Designing a minibinder against a PIN family toxin

The target is a putative toxin-antitoxin system toxin component, PIN family, from the TACK group.

Target sequence: MPSSRKRVPKAVLDTNVWVSALIWGGRPSEVVHAAEDGMIKIFASKEIIEEISQVLEYPKIKRVYEAAGMRHEELIETIIGISKLVNASLKVTLIAERPADDKFIECALAAGAGYIVSGDRHLLKKAGYEKIRIVPVGEFLGILKK

Starting binder sequence: MSEEEKFLKKYPDDKEIFKFMDNILDLFEKAREAGATPEEIGELFRLAKAENLKRGGDAFLPIFREKVEKKIEKLRKAQ

The predicted pose of the binder on its target:
């Protein structure tokens, strides 16, 4: 756990971290469980939810989670229920080759989040923006255990 | 153009998730061809998910493949 005297970490999750956590679990699901247990706060914006929703509607992905007995509405409700929603009105142009990824930084800025959790190579290359650290799931989980 | 192709045109580095899904769907098809019901395949998926979480979460596909292969072996023995 973080120090008992400090505020819990605030994080934004990449789309692929959400999809992994909700569908097949594993280390990404430990991040979600930490939020459910009150050990971290996860933030999302409308833009992030919309991207997750679009990805979950792709036929290939939908066939997988439906075969496992999950529904699109249930998955979205779970994300919204775990997350604190923020209005990410400040727009940045930070990742020129991947402008769609700017939404995660925009959300983190709006939320005052210190972390973006991602496995995406291009997002990780930025390493951070201002006081925001961009880290993979394993590193983030290691931070929580200290 | 498919929805997948439109998405990947905009976000080309997300193709790894679709590749991962292709592998899962190939295992679904192998199990179905061997005679597994949709309910049986769904159960194998859920068991693989639970085992993956217990093992630190980095190995869903190998775990699921192993469970599918064992199921196929059992179905062939029953014939």
């Amino acid at each position: 756990m973080p120090s008992s005297r400090k505020r819990v970490p605030k994080a934004v999750l990449d789309t692929n971290v959400w999809v992994s956590a909700l569908i097949w679990g594993g280390r990404p699901s430990e991040v979600v469980h930490a939020a459910e247990d009150g050990m971290i706060k996860i933030f999302a914006s409308k833009e992030i939810i919309e991207e997750i929703s679009q990805v979950l509607e792709y036929p290939k992905i939908k066939r997988v989670y439906e075969a496992a007995g999950m529904r699109h509405e249930e998955l979205i409700e779970t994300i919204i229920g775990i997350s604190k929603l923020v209005n990410a009105s400040l727009k940045v142009t930070l990742i020129a080759e991947r402008p769609a990824d700017d939404k995660f930084i925009e959300c983190a800025l709006a939320a005052g989040a210190g972390y973006i959790v991602s496995g995406d190579r291009h997002l990780l290359k930025k390493a951070g923006y201002e006081k925001i650290r961009i880290v993979p799931v394993g590193e983030f989980l290691g931070i929580l255990k200290k | 153009m498919s929805e997948e192709e439109k998405f990947l045109k905009k976000y080309p580095d997300d193709k790894e998730i679709f590749k991962f899904m292709d592998n899962i769907l190939d295992l679904f098809e192998k199990a179905r061809e061997a005679g597994a019901t949709p309910e049986e395949i769904g159960e194998l998926f859920r068991l693989a998910k639970a085992e993956n979480l217990k093992r630190g979460g980095d190995a869903f596909l190998p775990i699921f493949r192993e469970k599918v292969e064992k199921k196929i072996e059992k179905l062939r023995k029953a014939q």

Every structure and effect on binding described here is predicted by computation rather than measured.

1. What does F28→V do to the starting binder, our first parent? F28, in helix 2, rests against target V64 and A67. Result: The mutant ranks far better and becomes the parent. V28 touches only A67, while binder N52 gains a hydrogen bond to the backbone of target W24 and binder K49 loses one to target I23. Removing the bulky ring may let the helices settle more comfortably.

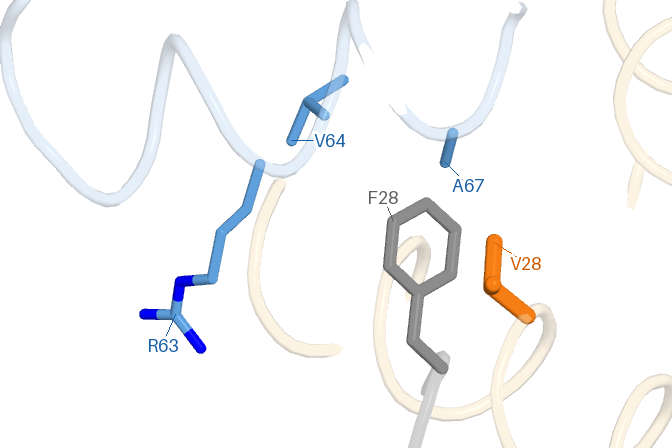
F28→V beside target R63, V64 and A67, with the old side chain gray, the new one orange and target residues blue. Here and below, any dashes link polar atoms that lie close in one sampled model; a bond that most other predictions lack is treated as absent in the text.

2. How does D22→K + F45→N fare? D22 in helix 2 forms a salt bridge with target K60, and F45 in helix 3 lies against target I23, V64 and A68. Result: The pair is predicted to be strongly deleterious. The binder cannot be placed reliably, so its contacts are unknown. Charge repulsion and lost hydrophobic packing are both plausible causes.

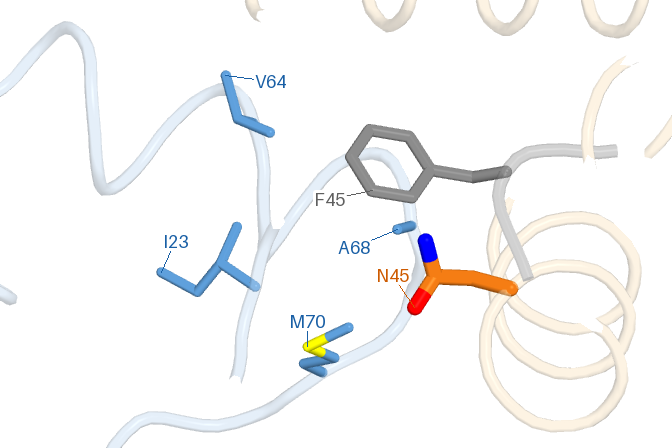
F45→N with target I23, V64, A68 and M70.

3. What about D22→E + L53→R? D22 pairs with target K60, while L53 in helix 3 meets target H33. Result: This mutant ranks worse than the parent. R53 hydrogen-bonds to H33, but E22 only grazes K60, and binder N52 loses its bond to target W24. The lost salt bridge may outweigh the gain, since the same charge on a longer side chain need not fit.

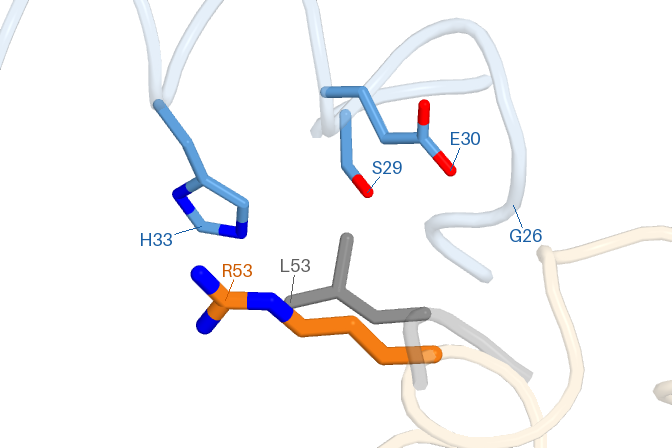
L53→R with target G26, S29, E30 and H33.

4. Does E3→V change anything? E3, in helix 1, leans on target Y58. Result: The substitution is computed to be unfavorable. V3 still meets Y58, but its neighbor E4 loses hydrogen bonds to the backbone of target K60 and I61, and binder K10 approaches the like-charged target K103. A shift of helix 1 may be responsible.

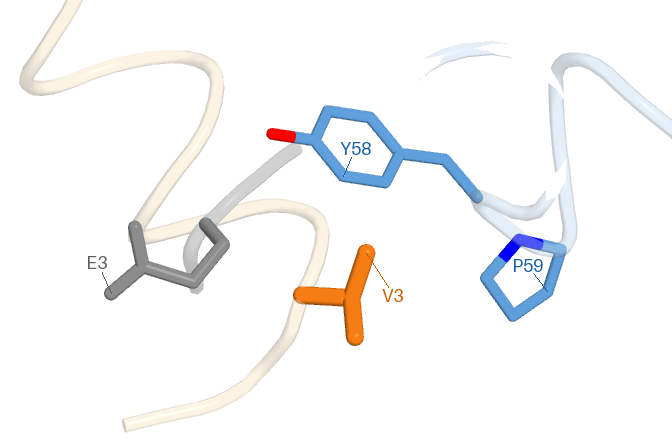
E3→V beside target Y58 and P59.

5. What happens with Y11→M + D22→N? Loop residue Y11 hydrogen-bonds to the backbone of target N16 and touches G119 and D120; binder D22 pairs with target K60. Result: The mutant is far inferior by the score. M11 lies against target N16, V19, S20 and W24, and N22 holds K60 by a hydrogen bond. Losing the salt bridge there, along with that from binder K10 to target D120, probably contributes.

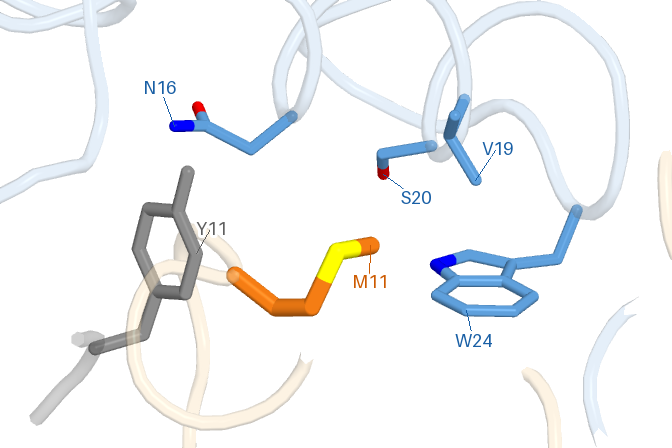
Y11→M near target N16, V19, S20 and W24, with the old binder overlaid on the new pose.

6. How does F20→L + G42→A compare? F20 in helix 2 contacts target W24, and G42 in helix 3 hardly reaches target A67 and A68. Result: The pair is predicted to be beneficial, and both substitutions enter the parent. L20 keeps the W24 contact, and A42 now sits against A68. Alanine's methyl group may fill a small gap and steady the helix, though either substitution could account for the gain.

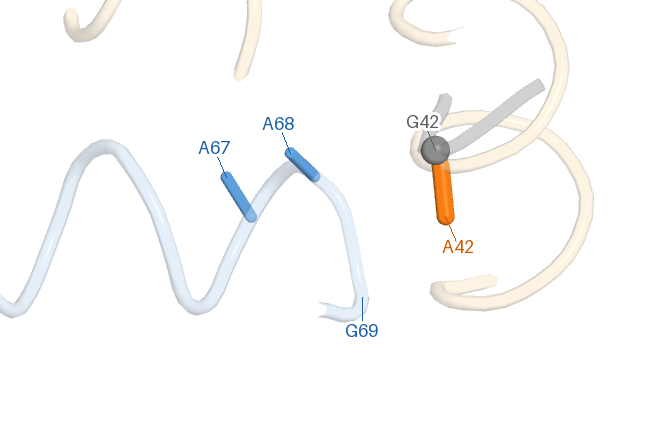
G42→A facing target A67, A68 and G69.

7. What follows from V28→I + A42→S? V28 touches target A67, and A42 touches target A68. Result: The mutant ranks far worse. Both contacts persist, and S42 adds a hydrogen bond to the A68 backbone, while binder F7 leaves target V19. These modest changes do not explain so large a drop.

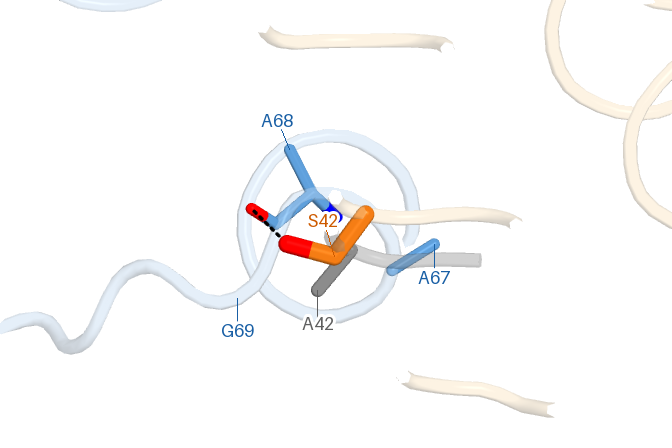
A42→S facing target A67, A68 and G69.

8. What is the effect of Y11→F + L25→K? In this parent, Y11 hydrogen-bonds to target S20 and the N16 backbone, and L25 in helix 2 lies across target K60, R63 and V64. Result: The combination is computed to be highly unfavorable. F11, lacking the hydroxyl, moves to target E51 and V55, and K25 merely brushes R63. Lost hydrogen bonds could matter, as could a positive charge placed beside two basic target residues.

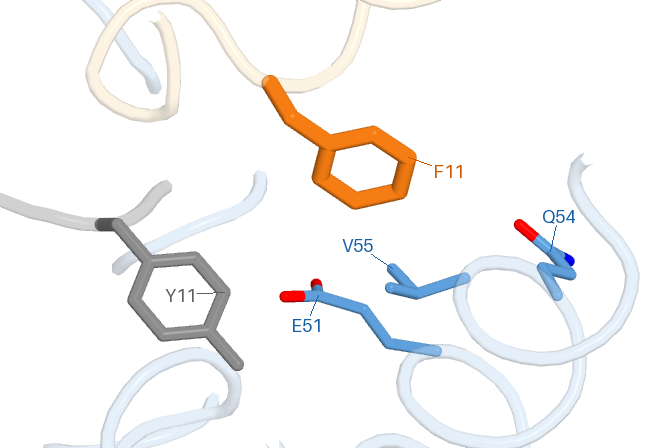
Y11→F near target E51, Q54 and V55, with the old binder overlaid on the new pose.

9. Where does E3→L + M21→F land? E3 contacts target Y58, and M21 in helix 2 nestles among target W24, K60, I61 and V64. Result: By the score, it is far inferior to the parent. Both new side chains keep the same partners, but binder E4 loses its bonds to the target backbone. A rigid ring may fit less well than flexible methionine, although E3→V alone also cost those bonds.

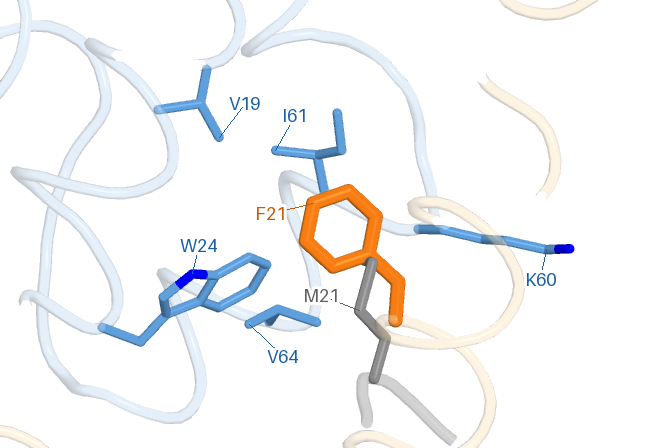
M21→F among target V19, W24, K60, I61 and V64.

10. What does K49→W do? K49, in helix 3, hydrogen-bonds to the backbone of target L22 and runs alongside I23, W24 and M70. Result: This substitution is predicted to be strongly deleterious. W49 lies on target A68 and M70, the L22 bond disappears, and binder N52 loses its bond to target W24. Slender lysine apparently reaches a backbone site that the broad indole cannot.

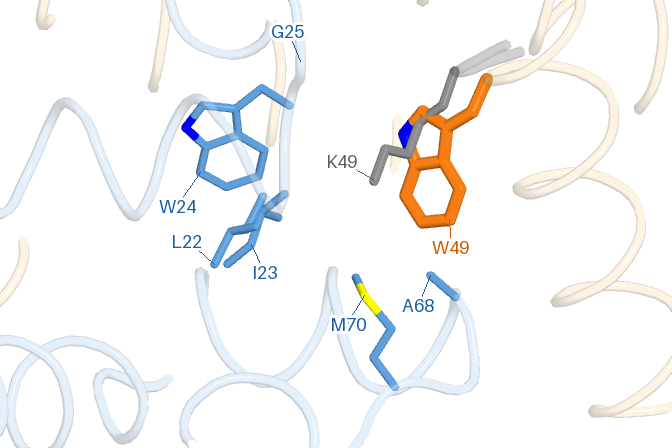
K49→W with target L22, I23, W24, G25, A68 and M70.

11. And L25→G on its own? L25 covers target K60, R63 and V64. Result: The mutant ranks far worse. G25 scarcely reaches R63 and V64, and binder E4 loses contact with target Y58 and P59. Glycine likely leaves a hole in the hydrophobic packing and may also loosen helix 2.

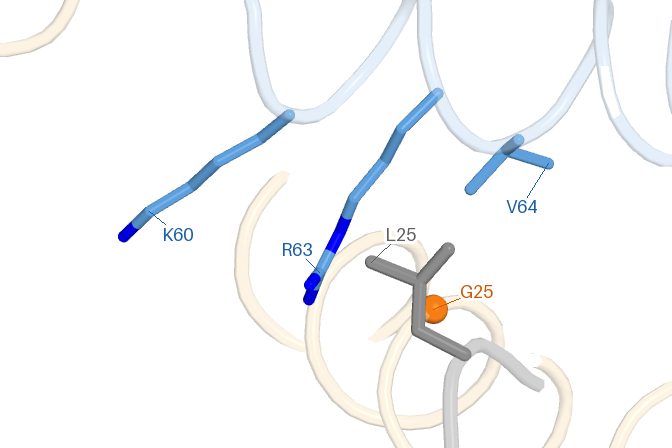
L25→G opposite target K60, R63 and V64.

12. How does Y11→H + L53→R turn out? Y11 hydrogen-bonds to target N16 and S20, while L53 now only skims target S29 and H33. Result: The pair is predicted to be neutral, and the parent stays. H11 makes faint contact with target N16 and E51. New hydrogen bonds, from R53 to H33 and from binder D14 to N16, may offset what tyrosine provided.

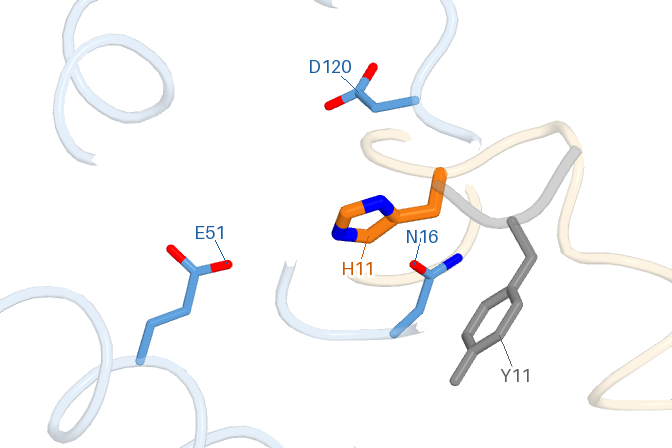
Y11→H near target N16, E51 and D120, with the old binder overlaid on the new pose.

13. What comes of D14→F + F18→D? Neither of these helix 2 residues has a consistent contact with the target. Result: The swap is computed to be favorable and becomes the parent. F14 settles among target T15, N16, V19, V55 and I61, while D18 forms a hydrogen bond with target Y58 and a salt bridge with K60. Binder E4 also pairs with K60, though it and E3 leave Y58. A ring in a largely nonpolar patch and an acid beside a lysine could both help; their effects are not separated.

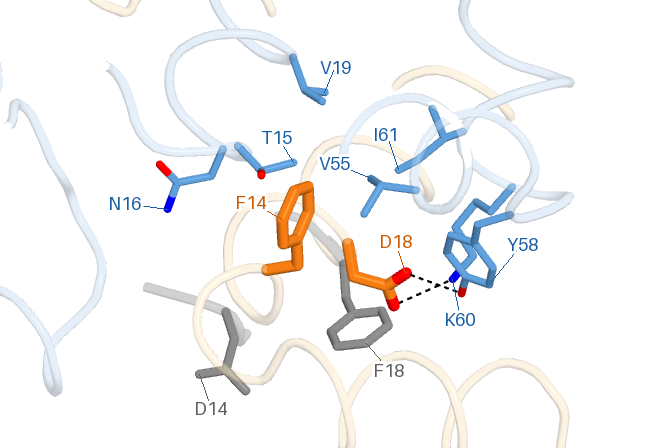
D14→F + F18→D with target T15, N16, V19, V55, Y58, K60 and I61, the old binder overlaid on the new pose.

14. Does V28→E make a difference? V28 rests on target A67. Result: The mutant ranks about level with the parent and is not kept. E28 makes little contact with A67, which suggests that the earlier gain here came from removing phenylalanine more than from valine's own packing.

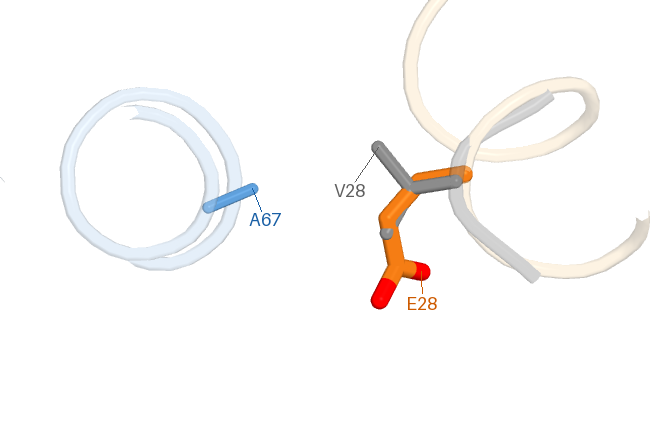
V28→E beside target A67.

15. What about F14→W? F14 occupies the patch formed by target T15, N16, V19, V55 and I61. Result: The substitution is predicted to be neutral, so F14 remains. W14 touches the same residues, suggesting that the patch accepts a larger ring without rewarding it.

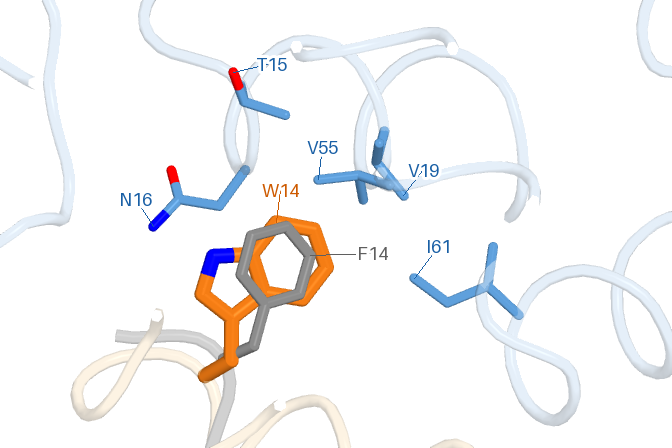
F14→W among target T15, N16, V19, V55 and I61.

16. How does G57→W fare? G57, in a binder loop, lies just within reach of target G26 and R27. Result: Mutant and parent are about equal by the score, and the parent is retained. W57 makes the same marginal contacts, probably because this position is at the rim of the interface.

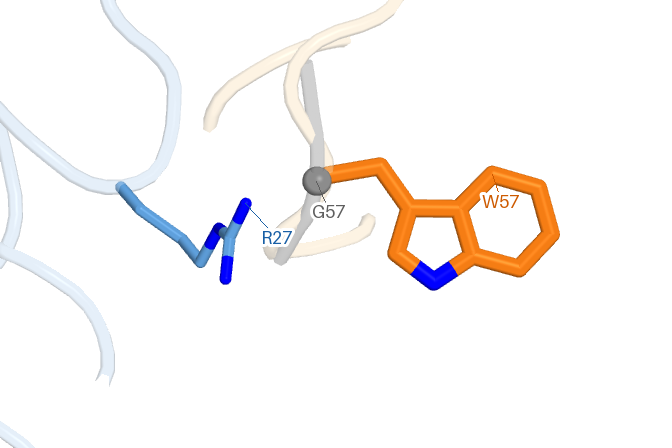
G57→W near target R27.

The best design carries D14→F + F18→D + F20→L + F28→V + G42→A. It ranks far better than the start, and its interface is predicted with confidence.

Final binder sequence: MSEEEKFLKKYPDFKEIDKLMDNILDLVEKAREAGATPEEIAELFRLAKAENLKRGGDAFLPIFREKVEKKIEKLRKAQ

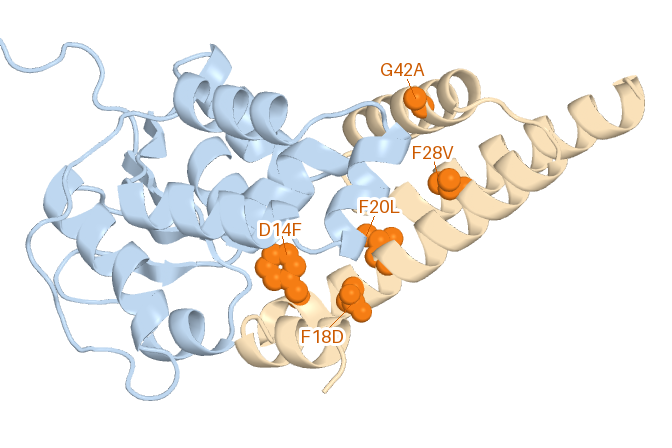
The final complex, with the target pale blue, the binder pale orange and side chains that differ from the start as orange spheres.

The predictions favor a hydrophobic binder face built on helices 2 and 3. An aromatic residue at binder position 14, F or W, suits the patch around target V19, V55 and I61. Binder M21 and L25 supply aliphatic packing around target V64, L20 meets target W24, and F45 covers target I23, V64 and A68. Opposite target A67 and A68, the favored binder has a small alanine at 42 and valine or glutamate, rather than phenylalanine, at 28.

Around that face, the predictions favor acidic binder residues E4, D18 and D22 near target K60, with binder K49 and N52 hydrogen-bonding to the backbone of target L22 and W24. They argue against valine at binder position 3, glycine at 25 and tryptophan at 49. Less certainly, because the evidence comes from paired substitutions, they also discourage replacing binder M21, D22 or F45, or putting a nonpolar side chain in place of Y11.